An exposed tryptophan, just ahead of a Cys-Ala-Pro-Cys motif, marked the binding site on this target, a bacterial thiol-disulfide isomerase-like protein. All structures and outcomes here came from model predictions, and experiments might show different effects on binding.

Target sequence: MIRALGRCLVVGLLLGLAGASGAAQEAELPAWTGGPTPPLAVTDLDGRHHELTDYRGKVLLVNFWATWCAPCREELPSLEQLRDALRGRPFEVLAVNVNEGDSRVKRFLAEVPLRLPVLLDRTGDVQRAWKVRGLPATFLLDPEGSIRFWYLGELDWAQPKILRTVESLLPAAR

Starting minibinder, 78 residues: EIEDLKIKIIDYDNPEDVEELPVKAEKLPEPNVSIYKFQKDGKYFSFYQSKSGKESTLMAGDNEDDFTFLPKFVEILN

The two are predicted to dock like this:
């Protein structure tokens, strides 16, 4: 009976994942060169109205997502972690849902809770004005409401380089 | 700039609804992703290749500047 030796070889092959360098690769957010900040004026799931002018004096992270977007769902926890790391600072994170109805979004959030404001771009007008070309897409605005950085694709938003970038935009302490 | 790609398009709500097709795609210069555009049957399409190399979202429109998301995702098969 020679079956015992074959299992040892398979186990040896599974040890090949060195996990790379335990250090997370730091993302550098591309600078925005796309011109003036487009308008944003939508309601959230609670019917509360939001406009960019409501956020003057704060750094704002605007994240575009959809319930069917797997990489969007993968990064959402890191957006919450970033918000939590900057709690008490003039910093906000908005999760703008693209082109979905309230019922679909509410059903999704009943299973995948999100502790960020969820704004509804029901018609896709905001997505088109911001020229969002894929999901997830994220924009970082300074306290004057100008887009400074952006990123297309998923990230770990809680990584140290991103935290430092957000901190660099914060208004001076009063 | 123009690349010959073979792509797989998968309907999110009906994953058995799969279309594979060759496209001549313009690759746009973006810092951290590859954005591709192509045309088919008088429609304009856009998708990107994600950092993870996994599936990406598909957009379609009647012109080059206005895209709407389809509930479909794209895999590059090359």
């Amino acid at each position: 009976m020679i079956r015992a030796l074959g299992r040892c070889l398979v186990v040896g092959l599974l040890l090949g994942l060195a996990g790379a360098s335990g250090a997370a690769q730091e993302a550098e957010l591309p600078a925005w060169t796309g011109g003036p900040t487009p308008p944003l004026a939508v309601t959230d799931l609670d019917g509360r109205h939001h406009e960019l002018t409501d956020y003057r004096g704060k750094v704002l992270l605007v994240n575009f997502w959809a319930t069917w977007c797997a990489p969007c769902r993968e990064e959402l926890p890191s957006l919450e972690q970033l918000r939590d790391a900057l709690r008490g600072r003039p910093f906000e994170v908005l999760a703008v849902n693209v082109n979905e109805g309230d019922s679909r979004v509410k059903r999704f959030l009943a299973e995948v809770p999100l502790r960020l404001p969820v704004l509804l771009d029901r018609t896709g007008d905001v997505q088109r004005a911001w020229k969002v070309r894929g999901l997830p897409a994220t924009f970082l605005l300074d306290p004057e409401g100008s887009i400074r950085f952006w990123y297309l694709g998923e990230l770990d938003w809680a990584q140290p380089k991103i935290l430092r970038t957000v901190e660099s935009l914060l208004p001076a302490a009063r | 700039e123009i690349e010959d790609l073979k792509i797989k398009i998968i309907d999110y709500d009906n994953p058995e609804d799969v279309e594979e097709l060759p496209v001549k795609a313009e690759k746009l210069p973006e810092p951290n992703v590859s954005i591709y555009k192509f045309q088919k049957d008088g429609k304009y399409f856009s998708f990107y290749q994600s950092k993870s190399g996994k599936e990406s979202t598909l957009m379609a429109g009647d012109n080059e500047d206005d895209f709407t998301f389809l509930p479909k995702f794209v895999e590059i098969l090359n």

At the outset, the binder's Tyr12, Thr57 and Phe69 lay against that tryptophan, the target's Trp68. Each design mutated the best binder so far, called the parent sequence.

The first design changed Tyr12 to Phe and Glu30 to Asp, and was predicted to bind more weakly. Loop residue Tyr12 had rested on the target's Trp68, while strand residue Glu30 had grazed the target's Trp150. Removing a hydroxyl and shortening an acid were small changes, yet no reliable bound arrangement emerged. The parent sequence was kept.

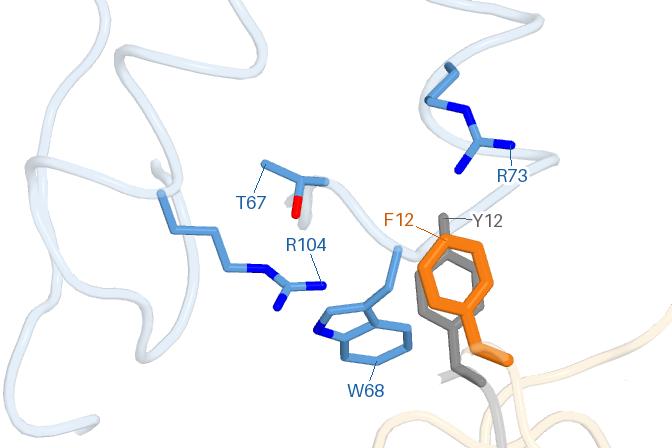
Tyr12 to Phe near the target's Trp68 and Arg104, with the old side chain gray, the new one orange and target residues blue. Only one of the repeated predictions is pictured each time, with dashes for its possible hydrogen bonds; some don't hold up in repeat predictions, and the text doesn't count them.

Tyr12 to Trp with Glu30 to Lys was also expected to hurt, and was dropped. This pair enlarged the ring facing the target's Trp68 and reversed the charge near its Trp150. The binder again could not be placed with confidence, leaving the cause unclear.

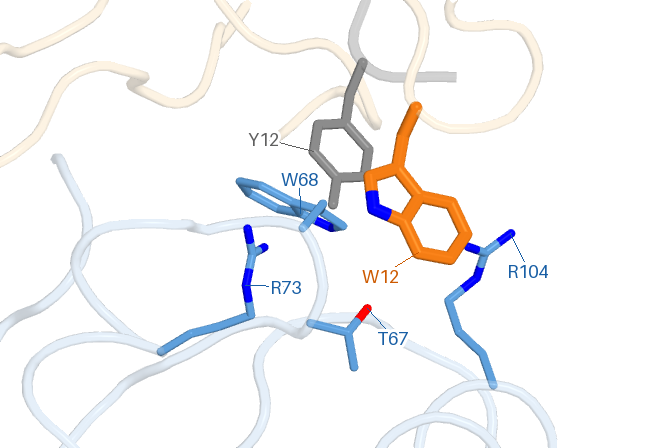
Tyr12 to Trp beside the target's Thr67, Trp68, Arg73 and Arg104.

Next came Glu30 to Ile and Lys40 to Arg, which gave tighter predicted binding and a new parent sequence. Neither new side chain touched the target consistently, and the binder's Asn32 and Tyr48 lost contacts with the target's Tyr151 and Leu135, respectively. Isoleucine suits strands, but the contacts did not explain the gain.

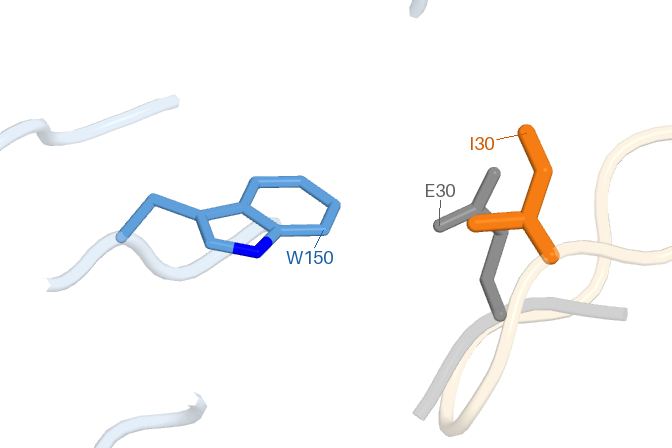
Glu30 to Ile near the target's Trp150.

With Tyr48 to His and Phe69 to Lys, the binder was predicted to bind far more weakly, and both were discarded. Strand residue Tyr48 had covered the target's Gly134, Leu152 and Gly153, hydrogen bonding to the Leu152 backbone. Loop residue Phe69 had nestled among the target's Trp68, Val98, Gln127 and Val132 through Leu135. No dependable complex formed, plausibly because histidine had less reach and lysine brought charge into a largely nonpolar pocket.

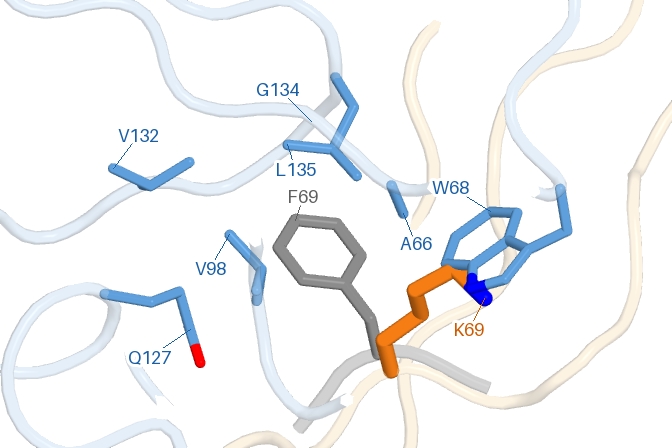
Phe69 to Lys, laid onto the earlier design's pose, among target residues including Trp68, Val98 and Leu135.

Met59 to Tyr plus Asp66 to Lys was expected to hurt greatly. From its strand, Met59 had leaned on the target's Arg133, and loop residue Asp66 had formed a salt bridge with the target's Arg128. A rigid ring may have fitted poorly, or lysine may have been repelled. With no trustworthy placement to inspect, the cause stayed open, and the parent sequence stood.

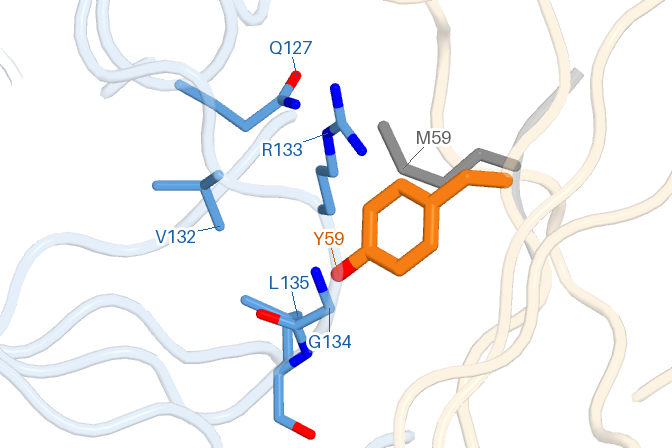
Met59 to Tyr by the target's Gln127 and Val132 through Leu135.

The design carrying Leu28 to Glu and Phe67 to Leu was predicted to bind more tightly and became the parent sequence. Leu28, on a strand, had only brushed the target's Arg133, whereas glutamate formed a salt bridge with it. Position 67 gave up packing on that arginine and hydrogen bonded through its backbone to the target's Gln127. The binder's Pro31 and Asn32 also gained contacts, although its Lys54 lost a salt bridge to the target's Glu154. Charge pairing with Arg133 was a plausible contributor.

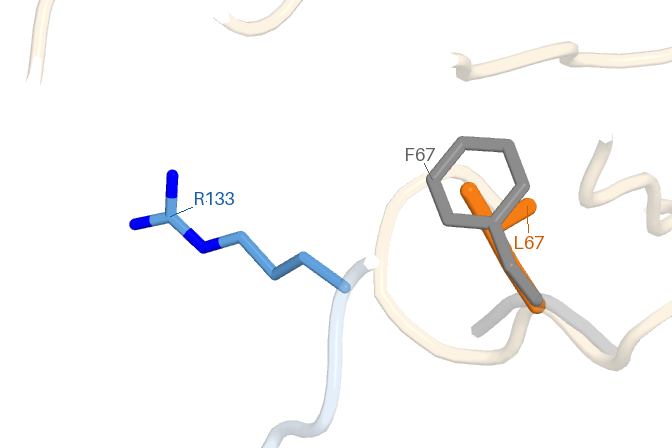
Phe67 to Leu beside the target's Arg133.

Ser34 to Thr and Ser46 to Leu were together expected to help, and both were carried forward. Neither strand serine had made a lasting contact with the target. Thr34 made none either, but Leu46 reached the target's Arg133. An arginine has a hydrocarbon stem beneath its charged tip, which may have suited leucine, though threonine could also have steadied its strand.

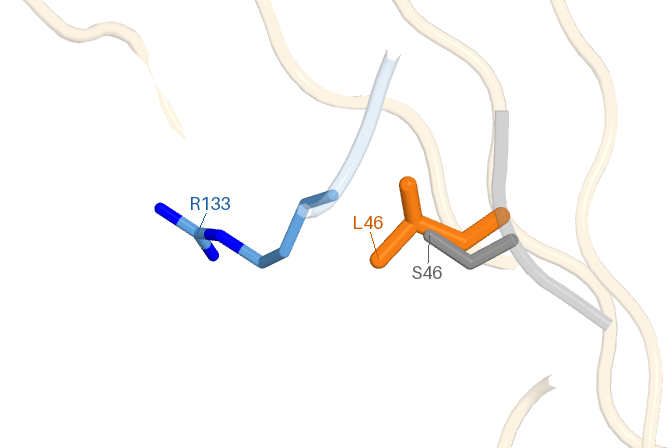
Ser46 to Leu next to the target's Arg133.

Weaker predicted binding followed Thr68 to Tyr and Pro71 to Leu, so neither was retained. The binder's Thr68 had skimmed the target's Arg128, and tyrosine found no stable partner. Leu71 lay against the target's Trp68, as proline had. With contacts so similar, the cost may have come from losing proline's restraint on the loop.

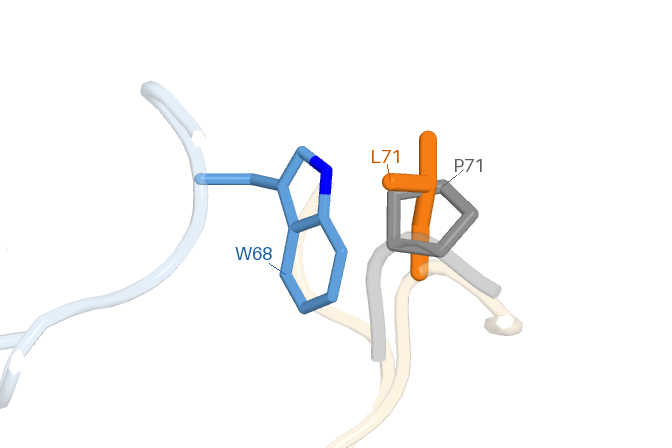
Pro71 to Leu by the target's Trp68.

Asp13 to Tyr, combined with Phe69 to Ala, was predicted to weaken binding severely and was set aside. Asp13, in a loop, had formed a salt bridge with the target's Arg104, which neutral tyrosine could not reproduce. Alanine offered only a methyl group to the pocket that Phe69 had filled. Either loss could explain why no convincing complex appeared.

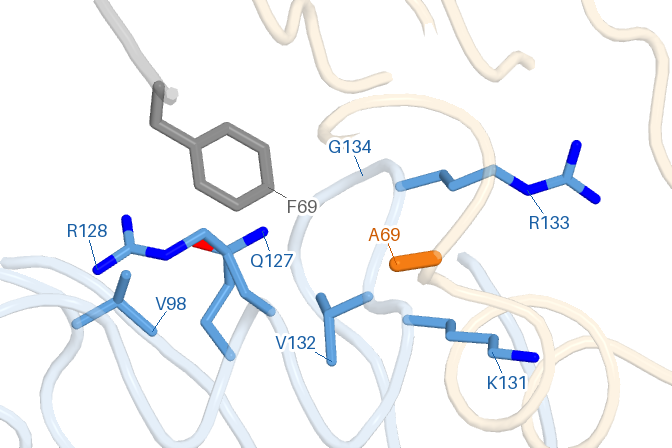
Phe69 to Ala, laid onto the earlier design's pose, near target residues including Val98, Gln127 and Val132.

Met59 to Tyr returned alongside Leu67 to Arg, and this design was predicted to bind much more weakly. Tyr59 still packed against the target's Arg133. Leu67 had lightly touched the target's Gln127 and Arg128, but Arg67 put positive charge close to Arg133, suggesting repulsion. Tyrosine remained a suspect too, since both designs containing it fared badly. The parent sequence was unchanged.

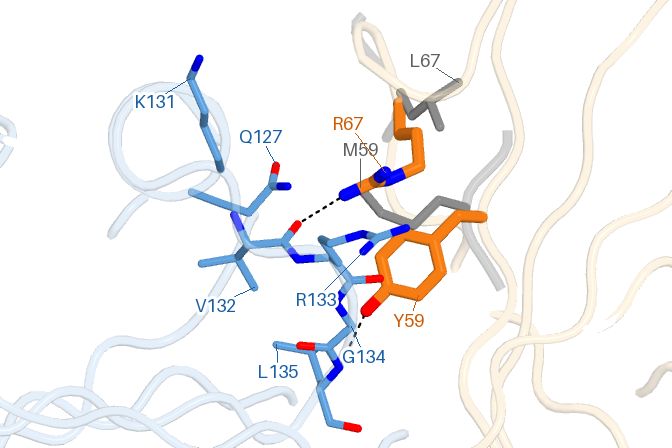
Met59 to Tyr and Leu67 to Arg around the target's Gln127 and Lys131 through Leu135.

Changing Asp66 to Phe and Phe69 to Arg was expected to hurt badly, and neither was adopted. Asp66 by then only grazed the target's Arg128, while Phe69 still filled its pocket. The binder found no reliable position, perhaps because arginine, like lysine, was costly to bury beside the target's own Arg133.

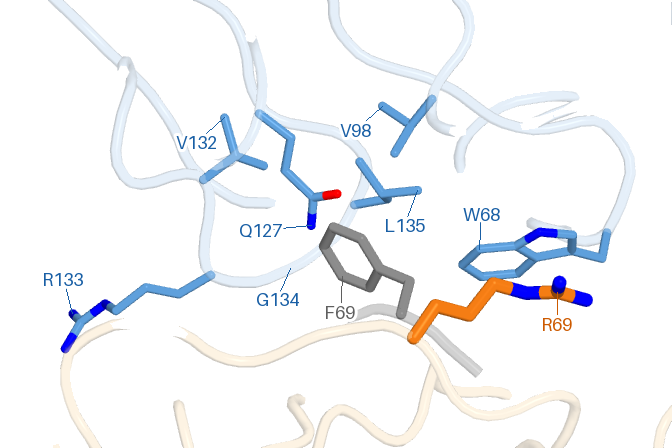
Phe69 to Arg among the target's Trp68, Val98, Gln127 and Val132 through Leu135.

Glu20 to Ile with Phe73 to Pro was predicted to bind far more tightly, and this became the parent sequence. Position 20, on a strand, had no persistent target contact before or after, and Pro73 merely brushed the target's Trp68, as phenylalanine had. The contacts offered no explanation, though a more stable strand or stiffer loop might have helped hold the binder's shape.

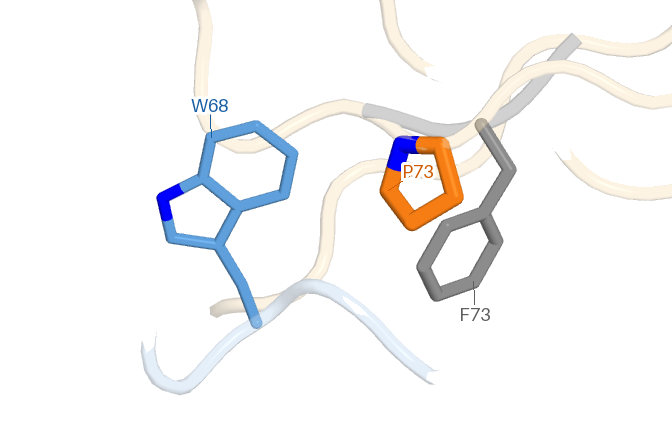
Phe73 to Pro near the target's Trp68.

Glu55 to Arg and Phe69 to Met left predicted binding about the same, so the parent sequence stayed. Glu55, in a loop, had skimmed the target's Trp68, Ala70 and Pro71. Arg55 packed on that proline and formed salt bridges with the target's Glu74 and Glu154, and the binder's Pro73 settled against Trp68. Met69 still met the target's Trp68, Gly134 and Leu135 but lost the rest of the pocket. Gains and losses may have cancelled.

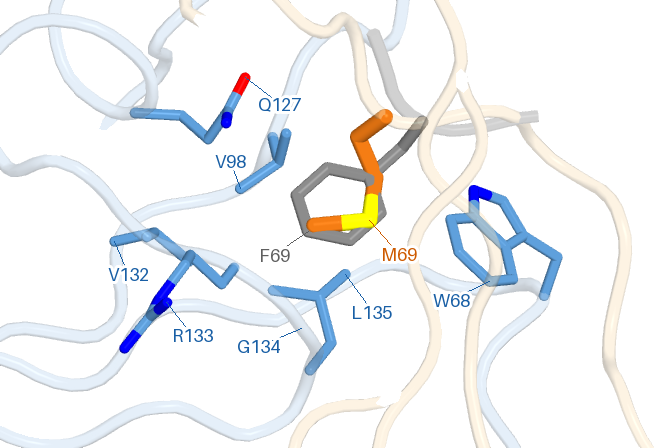
Phe69 to Met among the target's Trp68, Val98, Gln127 and Val132 through Leu135.

Reverting Glu28 to Leu and Pro73 to Phe was expected to hurt greatly, and the reversions were rejected. The salt bridge to the target's Arg133 vanished, and the binder's Ile30, Pro31 and Asn32 lost their packing on the target's Trp150, Pro30 and Tyr151, respectively. The binder's Glu55 also neared the target's like-charged Glu154, while position 73 still only grazed Trp68. This suggested that Glu28, Pro73 or both mattered.

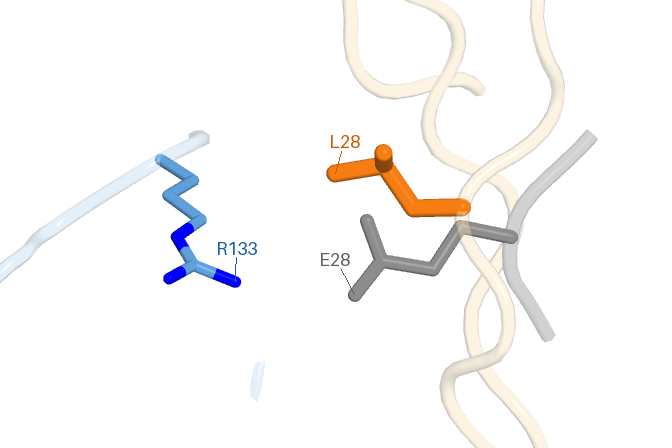
Glu28 to Leu beside the target's Arg133.

Tyr12 to Met with Glu28 to Tyr was predicted to bind more weakly and was not kept. Methionine preserved contact with the target's Trp68, but Tyr28 had no consistent partner where glutamate had paired with the target's Arg133. As with Leu28, the missing negative charge was a likely factor, though losing the ring at position 12 may have contributed.

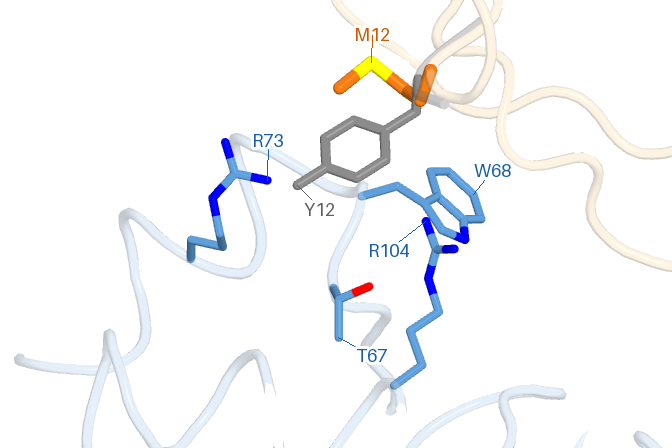
Tyr12 to Met beside the target's Thr67, Trp68, Arg73 and Arg104.

The best design overall was the one that introduced Ile20 and Pro73, also carrying Glu28, Ile30, Thr34, Arg40, Leu46 and Leu67. It had a confidently modelled interface and was predicted to bind far more tightly than the start.

Final sequence: EIEDLKIKIIDYDNPEDVEILPVKAEKEPIPNVTIYKFQRDGKYFLFYQSKSGKESTLMAGDNEDDLTFLPKPVEILN

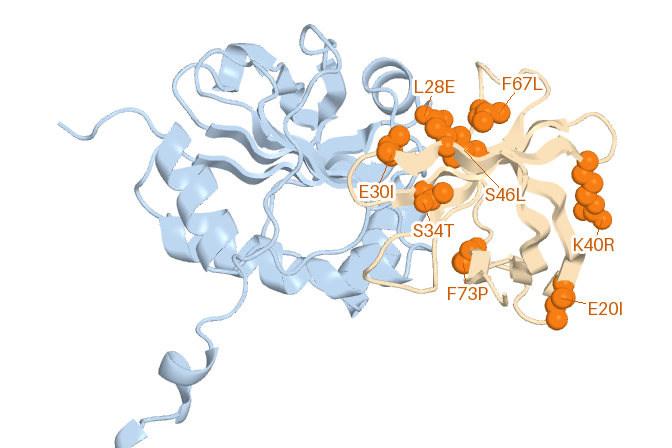
The whole final complex, with the target pale blue, the binder pale orange and side chains that differ from the start as orange spheres.

The predictions favored a large nonpolar side chain at binder position 69, in the pocket between the target's Trp68 and its Val132 to Leu135 loop. Phenylalanine filled it most fully, and methionine was tolerated alongside Arg55. The binder's Tyr12, Thr57 and Pro71 covered Trp68, while its Tyr48 and Thr57 hydrogen bonded to the backbone of the target's Leu135.

The target's arginines appeared to prefer acidic partners, with Asp13 facing Arg104 and Glu28 facing Arg133, whose stem was covered by the binder's nonpolar Ile35, Leu46 and Met59. Binder residues 30 to 33 lined the target's Trp150 to Leu152 strand, and the favored designs also held Ile20 and Pro73, possibly for structural support.

Because mutations came in pairs, each preference remained an inference. Still, the predictions argued against replacing Tyr12 or Pro71, putting tyrosine at position 59, removing the acid at 28, placing a small or charged residue at 69, or adding positive charge near the target's Arg128 and Arg133.